The target is an SCP domain-containing protein.

Target sequence: MTSRFSACVLAVLHFCCSSDSYEPPTLPDVGDPKFIEECVRTHNRFRSEVNPAASNMLYMSWDPDLATTAKAWAKKCLFKHNTYLKEPGQAHPKFTSVGENLWTGSISIFTVQGAITSWHDEVNAYNYATSNCRGACGHYTQIVWATSYKVGCAVHFCPSVAYSSITNAAHFICNYGPA

Starting minibinder sequence: MTIEERIELLLEGKSDEEVREELKELRRRAQSYGATEEDYEEQMAAINYAKRRGIKLAEVLEG

This is the structural model for those sequences.
């Protein structure tokens, strides 16, 4: 009985490097099927909810090249738009016009749905003030842009994010094609 | 006049909540596709100003 405990202690030391009481900050990879599904589902839900309904709303599906672009930029931990989006052929092998939404916040509050919802809800702030959504509604208009049919997203842990000063951040980016 | 000086003039005399509202506007401009280096610098100047005053910024900066 006690010899099993000794062998268990040695095996536990081997497994204790991965114990349940230690959870390093992990964020989903761009290839994670659950992450992909949640990004796509949440976008298409908001696209289906536009009022009045848009008969020309294309279904938005995943694009791995857009996700790669999003991840590469997220790793820079900058709260600014990707400067390569303006360079022909730099953001995507086929799309010459690539859109972008950025979200940064504490890793403790990050969810895919929460980030995308925060972008979508920008429209509520402007529907009372003006019908003009220039700049301030850019996150919303990108989500519901009827002819944008590809999306790729990534999230990266940033100890700090430049131009934002948030620390211990989830830095979440979606890129869209065409913009 | 420097960007920091302009931002300090913009924010001088405002309450903590008014400073947070001004920072929301600067942040929206920095998030636009047409954002310039000046827009990023203005946002950072306002963040630094608010921090020097001890204004809590968590809800403004997340998003």
């Amino acid at each position: 009985m006690t010899s099993r405990f000794s062998a268990c202690v040695l095996a536990v030391l081997h497994f204790c490097c991965s114990s349940d009481s230690y959870e390093p900050p992990t964020l989903p990879d761009v290839g994670d099927p659950k992450f992909i599904e949640e990004c796509v589902r949440t976008h298409n839900r908001f696209r289906s909810e536009v009022n009045p309904a848009a008969s020309n709303m294309l279904y938005m599906s995943w694009d791995p090249d857009l996700a790669t672009t999003a991840k590469a930029w997220a790793k820079k931990c900058l709260f600014k738009h990707n400067t390569y989006l303006k360079e022909p052929g730099q953001a995507h092998p086929k799309f010459t016009s690539v859109g972008e939404n950025l979200w940064t916040g504490s890793i403790s509050i990050f969810t895919v749905q929460g980030a995308i919802t925060s972008w979508h809800d920008e429209v509520n702030a402007y529907n009372y003030a003006t019908s003009n959504c220039r700049g301030a509604c850019g996150h919303y208009t990108q989500i519901v842009w009827a002819t944008s049919y590809k999306v790729g997203c990534a999230v990266h842990f940033c100890p700090s994010v430049a131009y934002s000063s948030i620390t211990n951040a989830a830095h979440f980016i979606c890129n869209y094609g065409p913009a | 006049m420097t960007i920091e000086e302009r931002i300090e003039l913009l924010l001088e005399g405002k309450s903590d909540e008014e400073v947070r509202e001004e920072l929301k506007e600067l942040r929206r401009r920095a998030q636009s596709y047409g954002a310039t280096e000046e827009d990023y610098e203005e946002q950072m100047a306002a963040i630094n100003y608010a921090k020097r005053r001890g204004i809590k910024l968590a809800e403004v900066l997340e998003g």

All structures and outcomes here are computed predictions, not measurements of binding.

## Variant 1

Problem: The starting binder is our first reference, the design to beat. Would its L61V variant be a stronger or weaker candidate for binding?

Solution: Stronger, the prediction says. In the binder's strand, Leu61 packs against target Ile166. Val61 instead meets target Phe79 and forms a backbone hydrogen bond with Thr104, previously the partner of binder Gly63. Binder Gln31 also gains a hydrogen bond to Phe79's backbone. The benefit may come from the strand reseating. This becomes the reference.

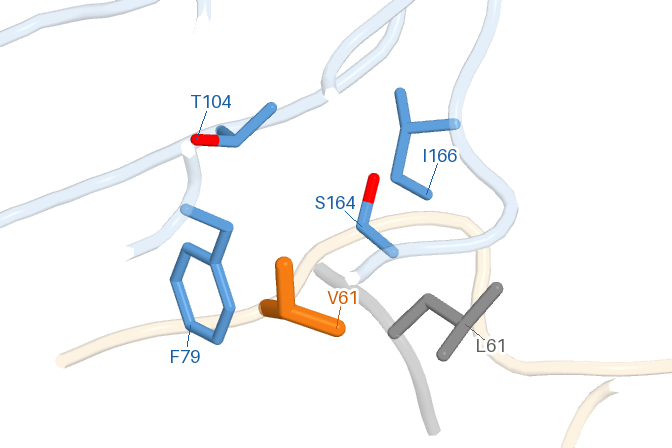
L61V near target Phe79 and Thr104, with the old binder laid onto the new pose (old side chain gray, new orange, target blue). Throughout, dashed lines are the polar contacts of just the one model drawn; the description keeps to bonds found in a majority of the models.

## Variant 2

Problem: Verdict on M44L with K51R, both in the binder's third helix?

Solution: Predicted detrimental. Leu44 only grazes target Tyr163, where Met44 packs, while Arg51 keeps the lysine's contact with target Ser165. Neither edit can be blamed alone, and both are dropped.

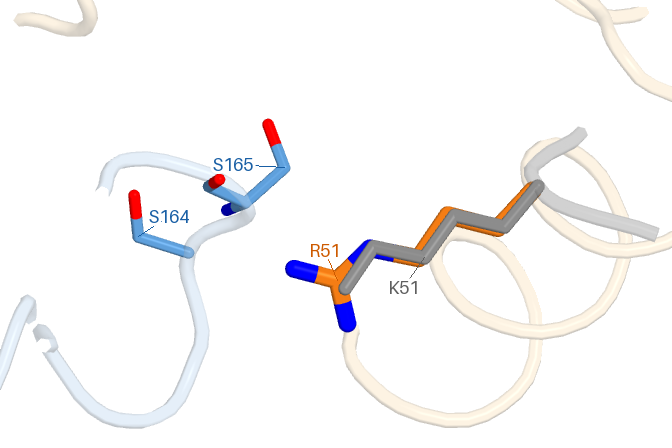
K51R beside target Ser164 and Ser165.

## Variant 3

Problem: Is V60I, in the loop before the binder's strand, predicted to improve on the reference?

Solution: No, it is roughly equal. The larger isoleucine keeps valine's packing on target Trp103 and also reaches Ile109, but this extra hydrophobic contact brings no evident gain. Val60 stays.

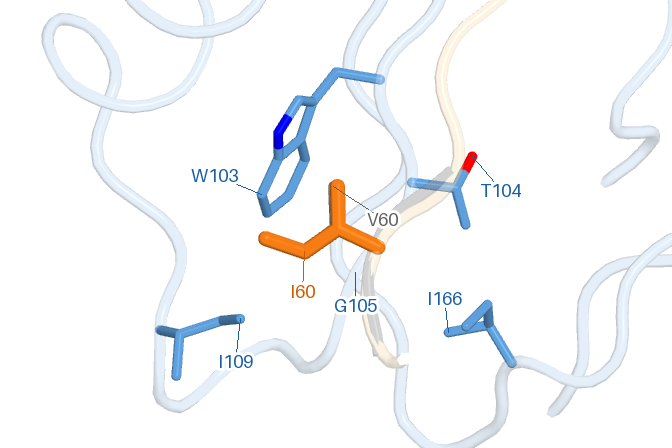
V60I beside target Trp103 and Ile109.

## Variant 4

Problem: Would L57I, in the same loop, make a stronger or weaker candidate?

Solution: Weaker, by prediction. Leu57 merely brushes target Ser165, yet with isoleucine the binder cannot be placed confidently. So light a contact does not explain the loss; perhaps branching near the backbone disturbs the loop. Leu57 stays.

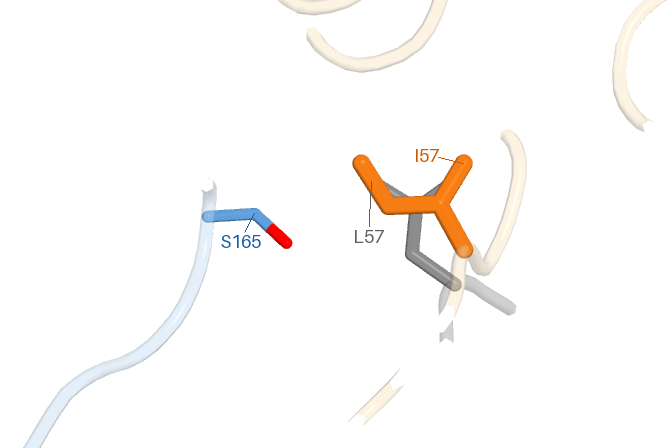
L57I near target Ser165.

## Variant 5

Problem: Verdict on the loop edit E59V?

Solution: Predicted highly detrimental. Glu59 only skims target Thr104, Gly105, Ser106 and Ile166, but valine leaves the binding pose uncertain. A charged side chain may suit this partly exposed spot better, though the contacts cannot establish that. Glu59 stays.

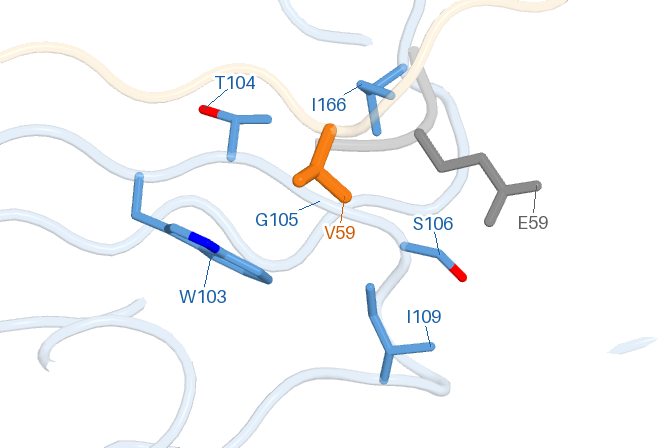
E59V near target Thr104, Gly105, Ser106 and Ile166.

## Variant 6

Problem: Are R20K, M44F, V61L and G63Q together predicted to improve on the reference?

Solution: No, they are a long step backward, with no reliable pose. In the reference, Arg20 in the second helix has no lasting target contact, Met44 packs on target Tyr163, and Val61 meets Phe79 and Thr104. Terminal Gly63 hydrogen-bonds through its backbone to target Leu102 and His139, where a side chain might not fit. The cause is not isolated, and all four are dropped.

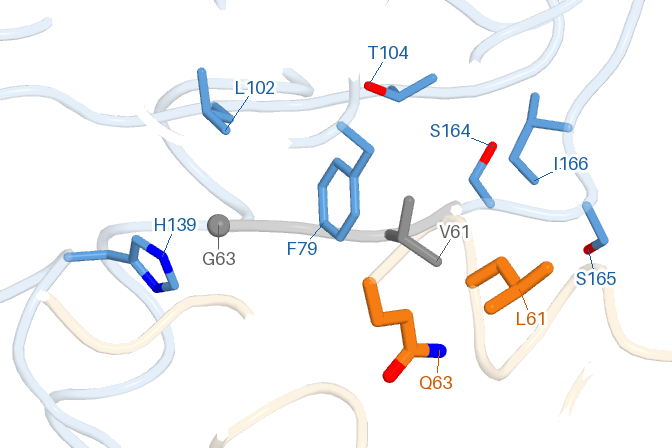
V61L and G63Q near target Phe79, Leu102, Thr104 and His139, laid onto the earlier pose.

## Variant 7

Problem: Would M44Y, I47S, L57Q and E59I give a stronger or weaker candidate?

Solution: Much weaker, the model suggests, and no convincing pose emerges. The helix edits replace Met44 and Ile47, which pack on target Tyr163 and Ser164. The loop edits change lightly contacting residues, again making position 59 hydrophobic and branched. Any could contribute, and none is kept.

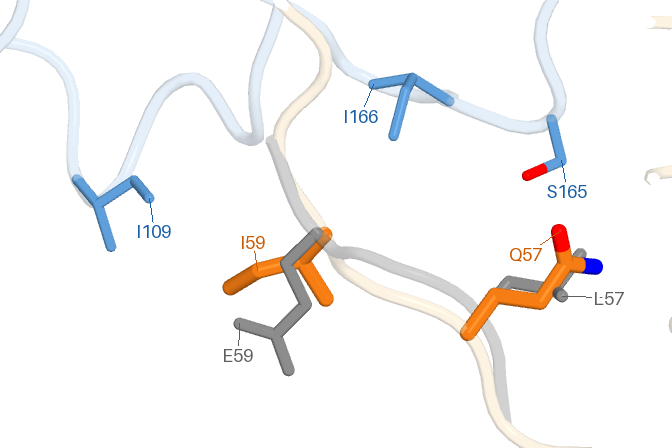
E59I and L57Q near target Ile109, Ser165 and Ile166.

## Variant 8

Problem: Verdict on Q31L, Y33F, M44S and E62R?

Solution: Predicted highly beneficial. In the second helix, Leu31 gives up glutamine's hydrogen bonds and packs on target Phe79 and His81, rings that plausibly suit a nonpolar partner. In the following loop, Phe33 loses tyrosine's faint contact with target Lys86, and Ser44 retains little of methionine's packing on Tyr163.

In the strand, Arg62 packs on target Trp103, Ser118 and Trp119 as glutamate does, without its hydrogen bond to Ser118. Arginine often lies favorably against tryptophan rings. Elsewhere, binder Ile47 gains Tyr163 and Lys51 loses Ser165. The credit is shared, and all four edits enter the reference.

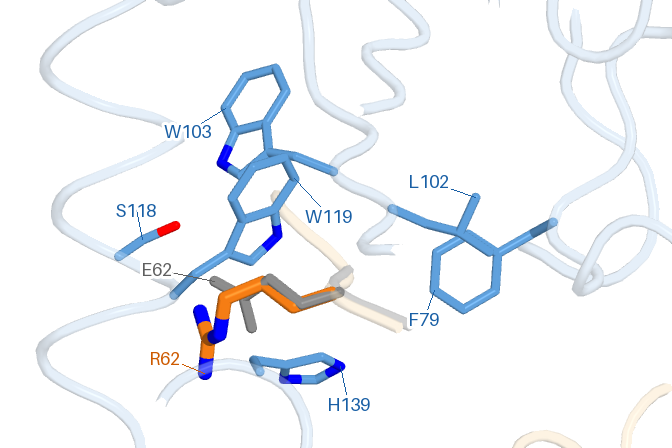
E62R beside target Trp103, Ser118 and Trp119.

## Variant 9

Problem: Is the A35F, Q43F, L57I and G63Y variant predicted to be an improvement?

Solution: No, it falls far behind and lacks a dependable pose. Loop residue Ala35 has no steady target contact, while helical Gln43 and loop residue Leu57 just graze target Tyr163 and Ser165. Tyrosine at 63 could crowd the backbone bonds to target Leu102 and His139, but L57I is already unfavorable alone. The reference stands.

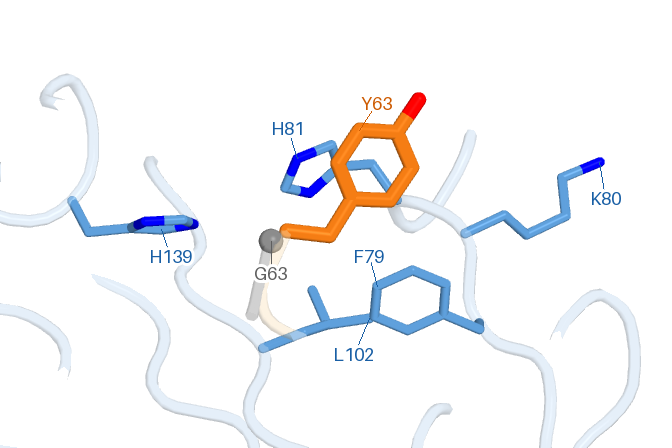
G63Y near target Leu102 and His139.

## Variant 10

Problem: Would I47L with L57I be a stronger or weaker candidate?

Solution: Much weaker, as modelled. Leu47 packs on target Tyr163 and Ser164 just as isoleucine does, and Ile57 contacts Ser165 more fully than leucine. These contacts do not account for the decline. Both edits are dropped.

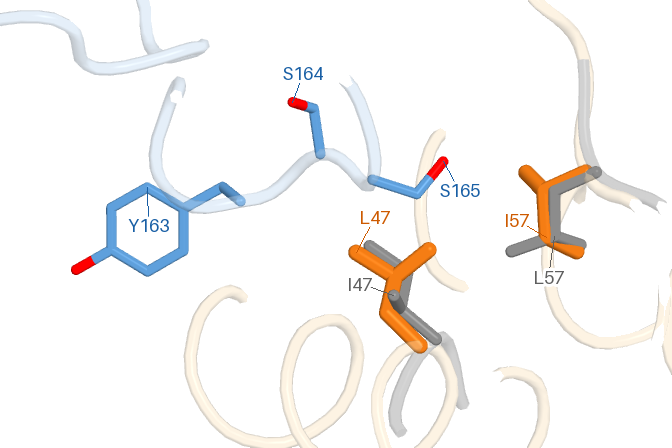
I47L and L57I beside target Tyr163, Ser164 and Ser165.

## Variant 11

Problem: Verdict on R62M?

Solution: Predicted neutral. Methionine preserves the packing on target Trp103, Ser118 and Trp119, although binder Ile47 loses Tyr163. This suggests that a long side chain serves here with or without a positive charge. Arg62 stays.

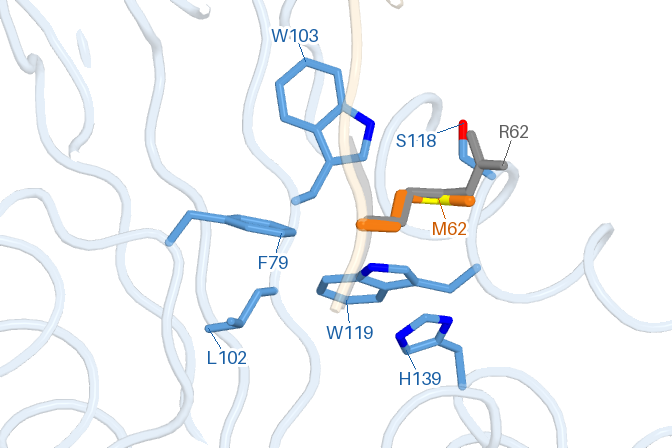
R62M beside target Trp103, Ser118 and Trp119.

## Variant 12

Problem: Is the loop edit A58V predicted to improve on the reference?

Solution: No, it is a large setback. Both alanine and valine only brush target Ser165 and Ile166, while binder Lys51 regains Ser165 and Ile47 loses Tyr163. These shifts explain little; the bulkier residue may strain the loop. Ala58 stays.

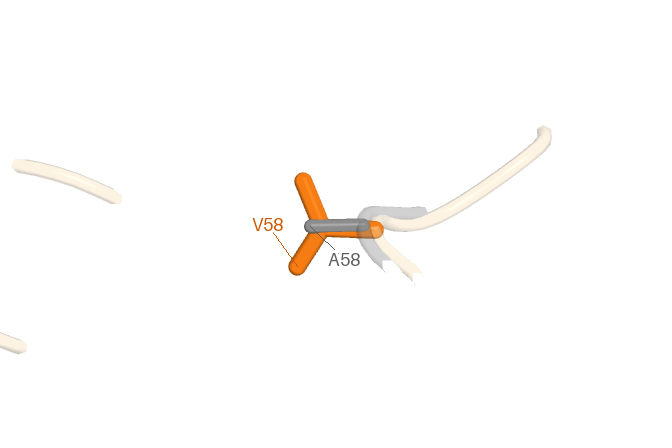
A58V, with no target residue close enough to draw.

## Variant 13

Problem: Would L31K, Y40Q, V60L and G63Q make a stronger or weaker candidate?

Solution: Far weaker, it is predicted, with the pose left unresolved. Polar residues replace Leu31, which lies on target Phe79 and His81, and third-helix Tyr40, which lies on Lys80 and Tyr163. Val60, against target Trp103, and the hydrogen-bonded Gly63 both grow. Lost packing or crowding could be responsible. None is kept.

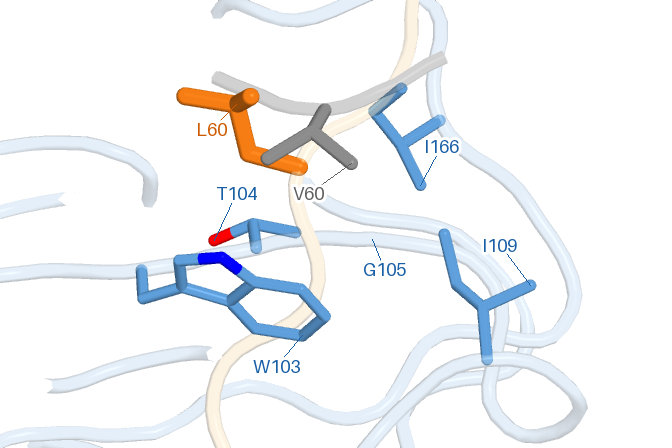
V60L near target Trp103 and Ile109, laid onto the earlier pose.

## Variant 14

Problem: Verdict on R27E with L57T?

Solution: Predicted detrimental. In the second helix, Glu27 still packs on target Phe79 but cannot donate arginine's hydrogen bond to the Tyr163 backbone. Thr57 gains a hydrogen bond to target Ser165, yet branches near the backbone like isoleucine. Either edit might be costly, and both are dropped.

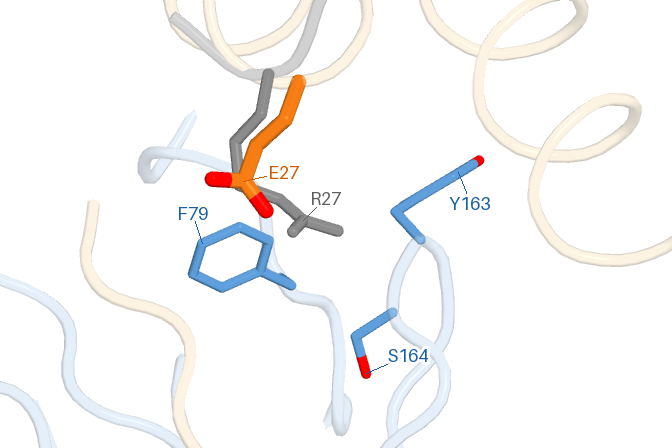
R27E near target Phe79 and Tyr163.

## Variant 15

Problem: Is V61L alone predicted to improve on the reference?

Solution: No, the two are about level. Leucine now keeps the contact with target Phe79 and the backbone bond to Thr104, adding Ser164 and Ile166. Valine's earlier advantage therefore seems to concern strand placement more than size. Val61 stays.

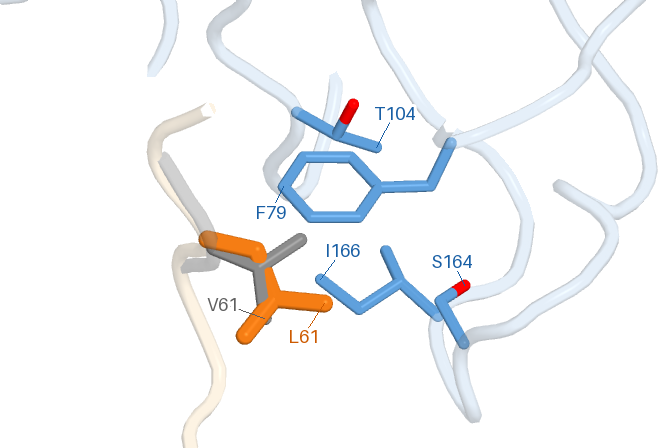
V61L among target Phe79, Thr104, Ser164 and Ile166.

## Variant 16

Problem: Would Y40F with V61Y be a stronger or weaker candidate?

Solution: Stronger, according to the prediction. Phe40 keeps the packing on target Lys80 and Tyr163 without a hydroxyl. Tyr61 retains Phe79 and the Thr104 backbone bond, extends to Ser164, Ser165 and Ile166, and hydrogen-bonds to Ser165's backbone and side chain. Binder Lys51 regains Ser165, while Ile47 loses Tyr163. A ring tipped with a hydroxyl plausibly suits this partly polar site, though neither edit is tested alone. Both join the reference.

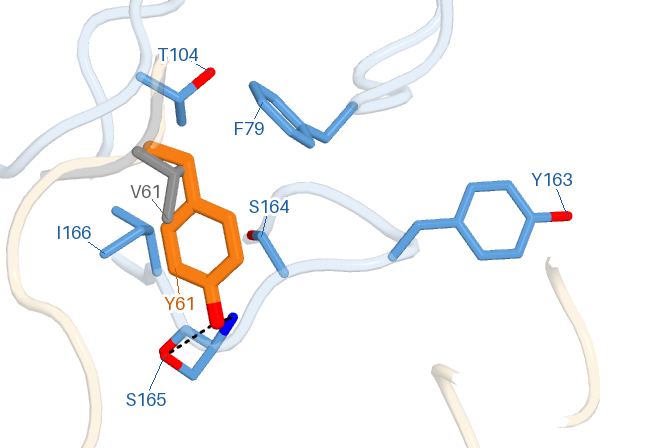
V61Y among target Phe79, Thr104, Ser164, Ser165 and Ile166.

## Variant 17

Problem: Verdict on L31Y with F40Q?

Solution: Predicted highly detrimental, with no trustworthy pose. Tyrosine may be too bulky for leucine's place on target Phe79 and His81, and glutamine removes the ring lying against Lys80 and Tyr163. Their effects cannot be separated, and the reference stands.

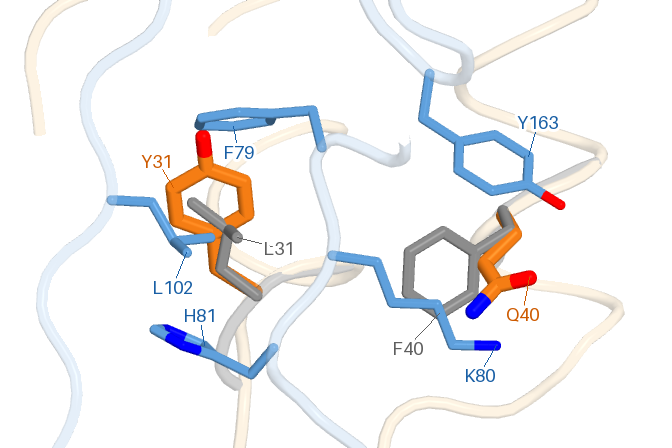
L31Y and F40Q near target Phe79, Lys80, His81 and Tyr163, laid onto the earlier pose.

## What the target favors

Variant 16 is the best design, carrying Q31L, Y33F, Y40F, M44S, L61Y and E62R relative to the start. It is predicted to be a far better candidate, with a confidently modelled interface.

Final sequence: MTIEERIELLLEGKSDEEVREELKELRRRALSFGATEEDFEEQSAAINYAKRRGIKLAEVYRG

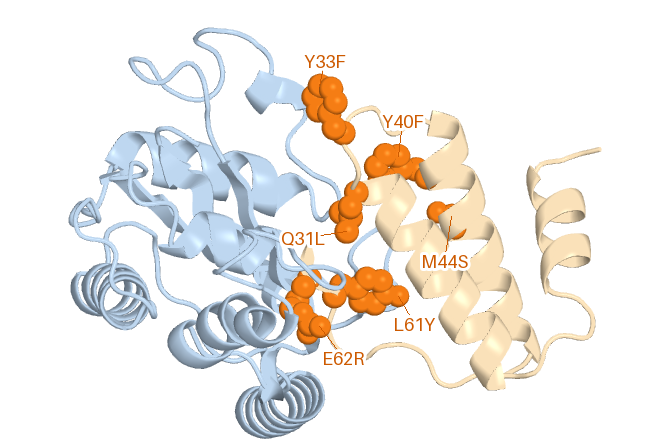
The final complex, with the target pale blue, the binder pale orange and side chains changed from the start as orange spheres.

The predictions favor a binder strand whose backbone pairs with target Thr104 and Leu102. They favor tyrosine at binder position 61, spanning target Phe79 and the Ser164–Ile166 loop, a long arginine or methionine at 62 against Ser118 and Trp119, and glycine at 63 beside His139. Valine or isoleucine at 60 covers target Trp103.

On the helices, the favored design places Arg27 and Leu31 against target Phe79, an aromatic ring at 40 against Lys80 and Tyr163, and Ile47 against Ser164.

The predictions disfavor side chains that branch near the backbone at binder positions 57 to 59, however light the contacts there. Variants that enlarge Gly63, replace Leu31 or put glutamine at 40 also fare badly, although those edits always come with others.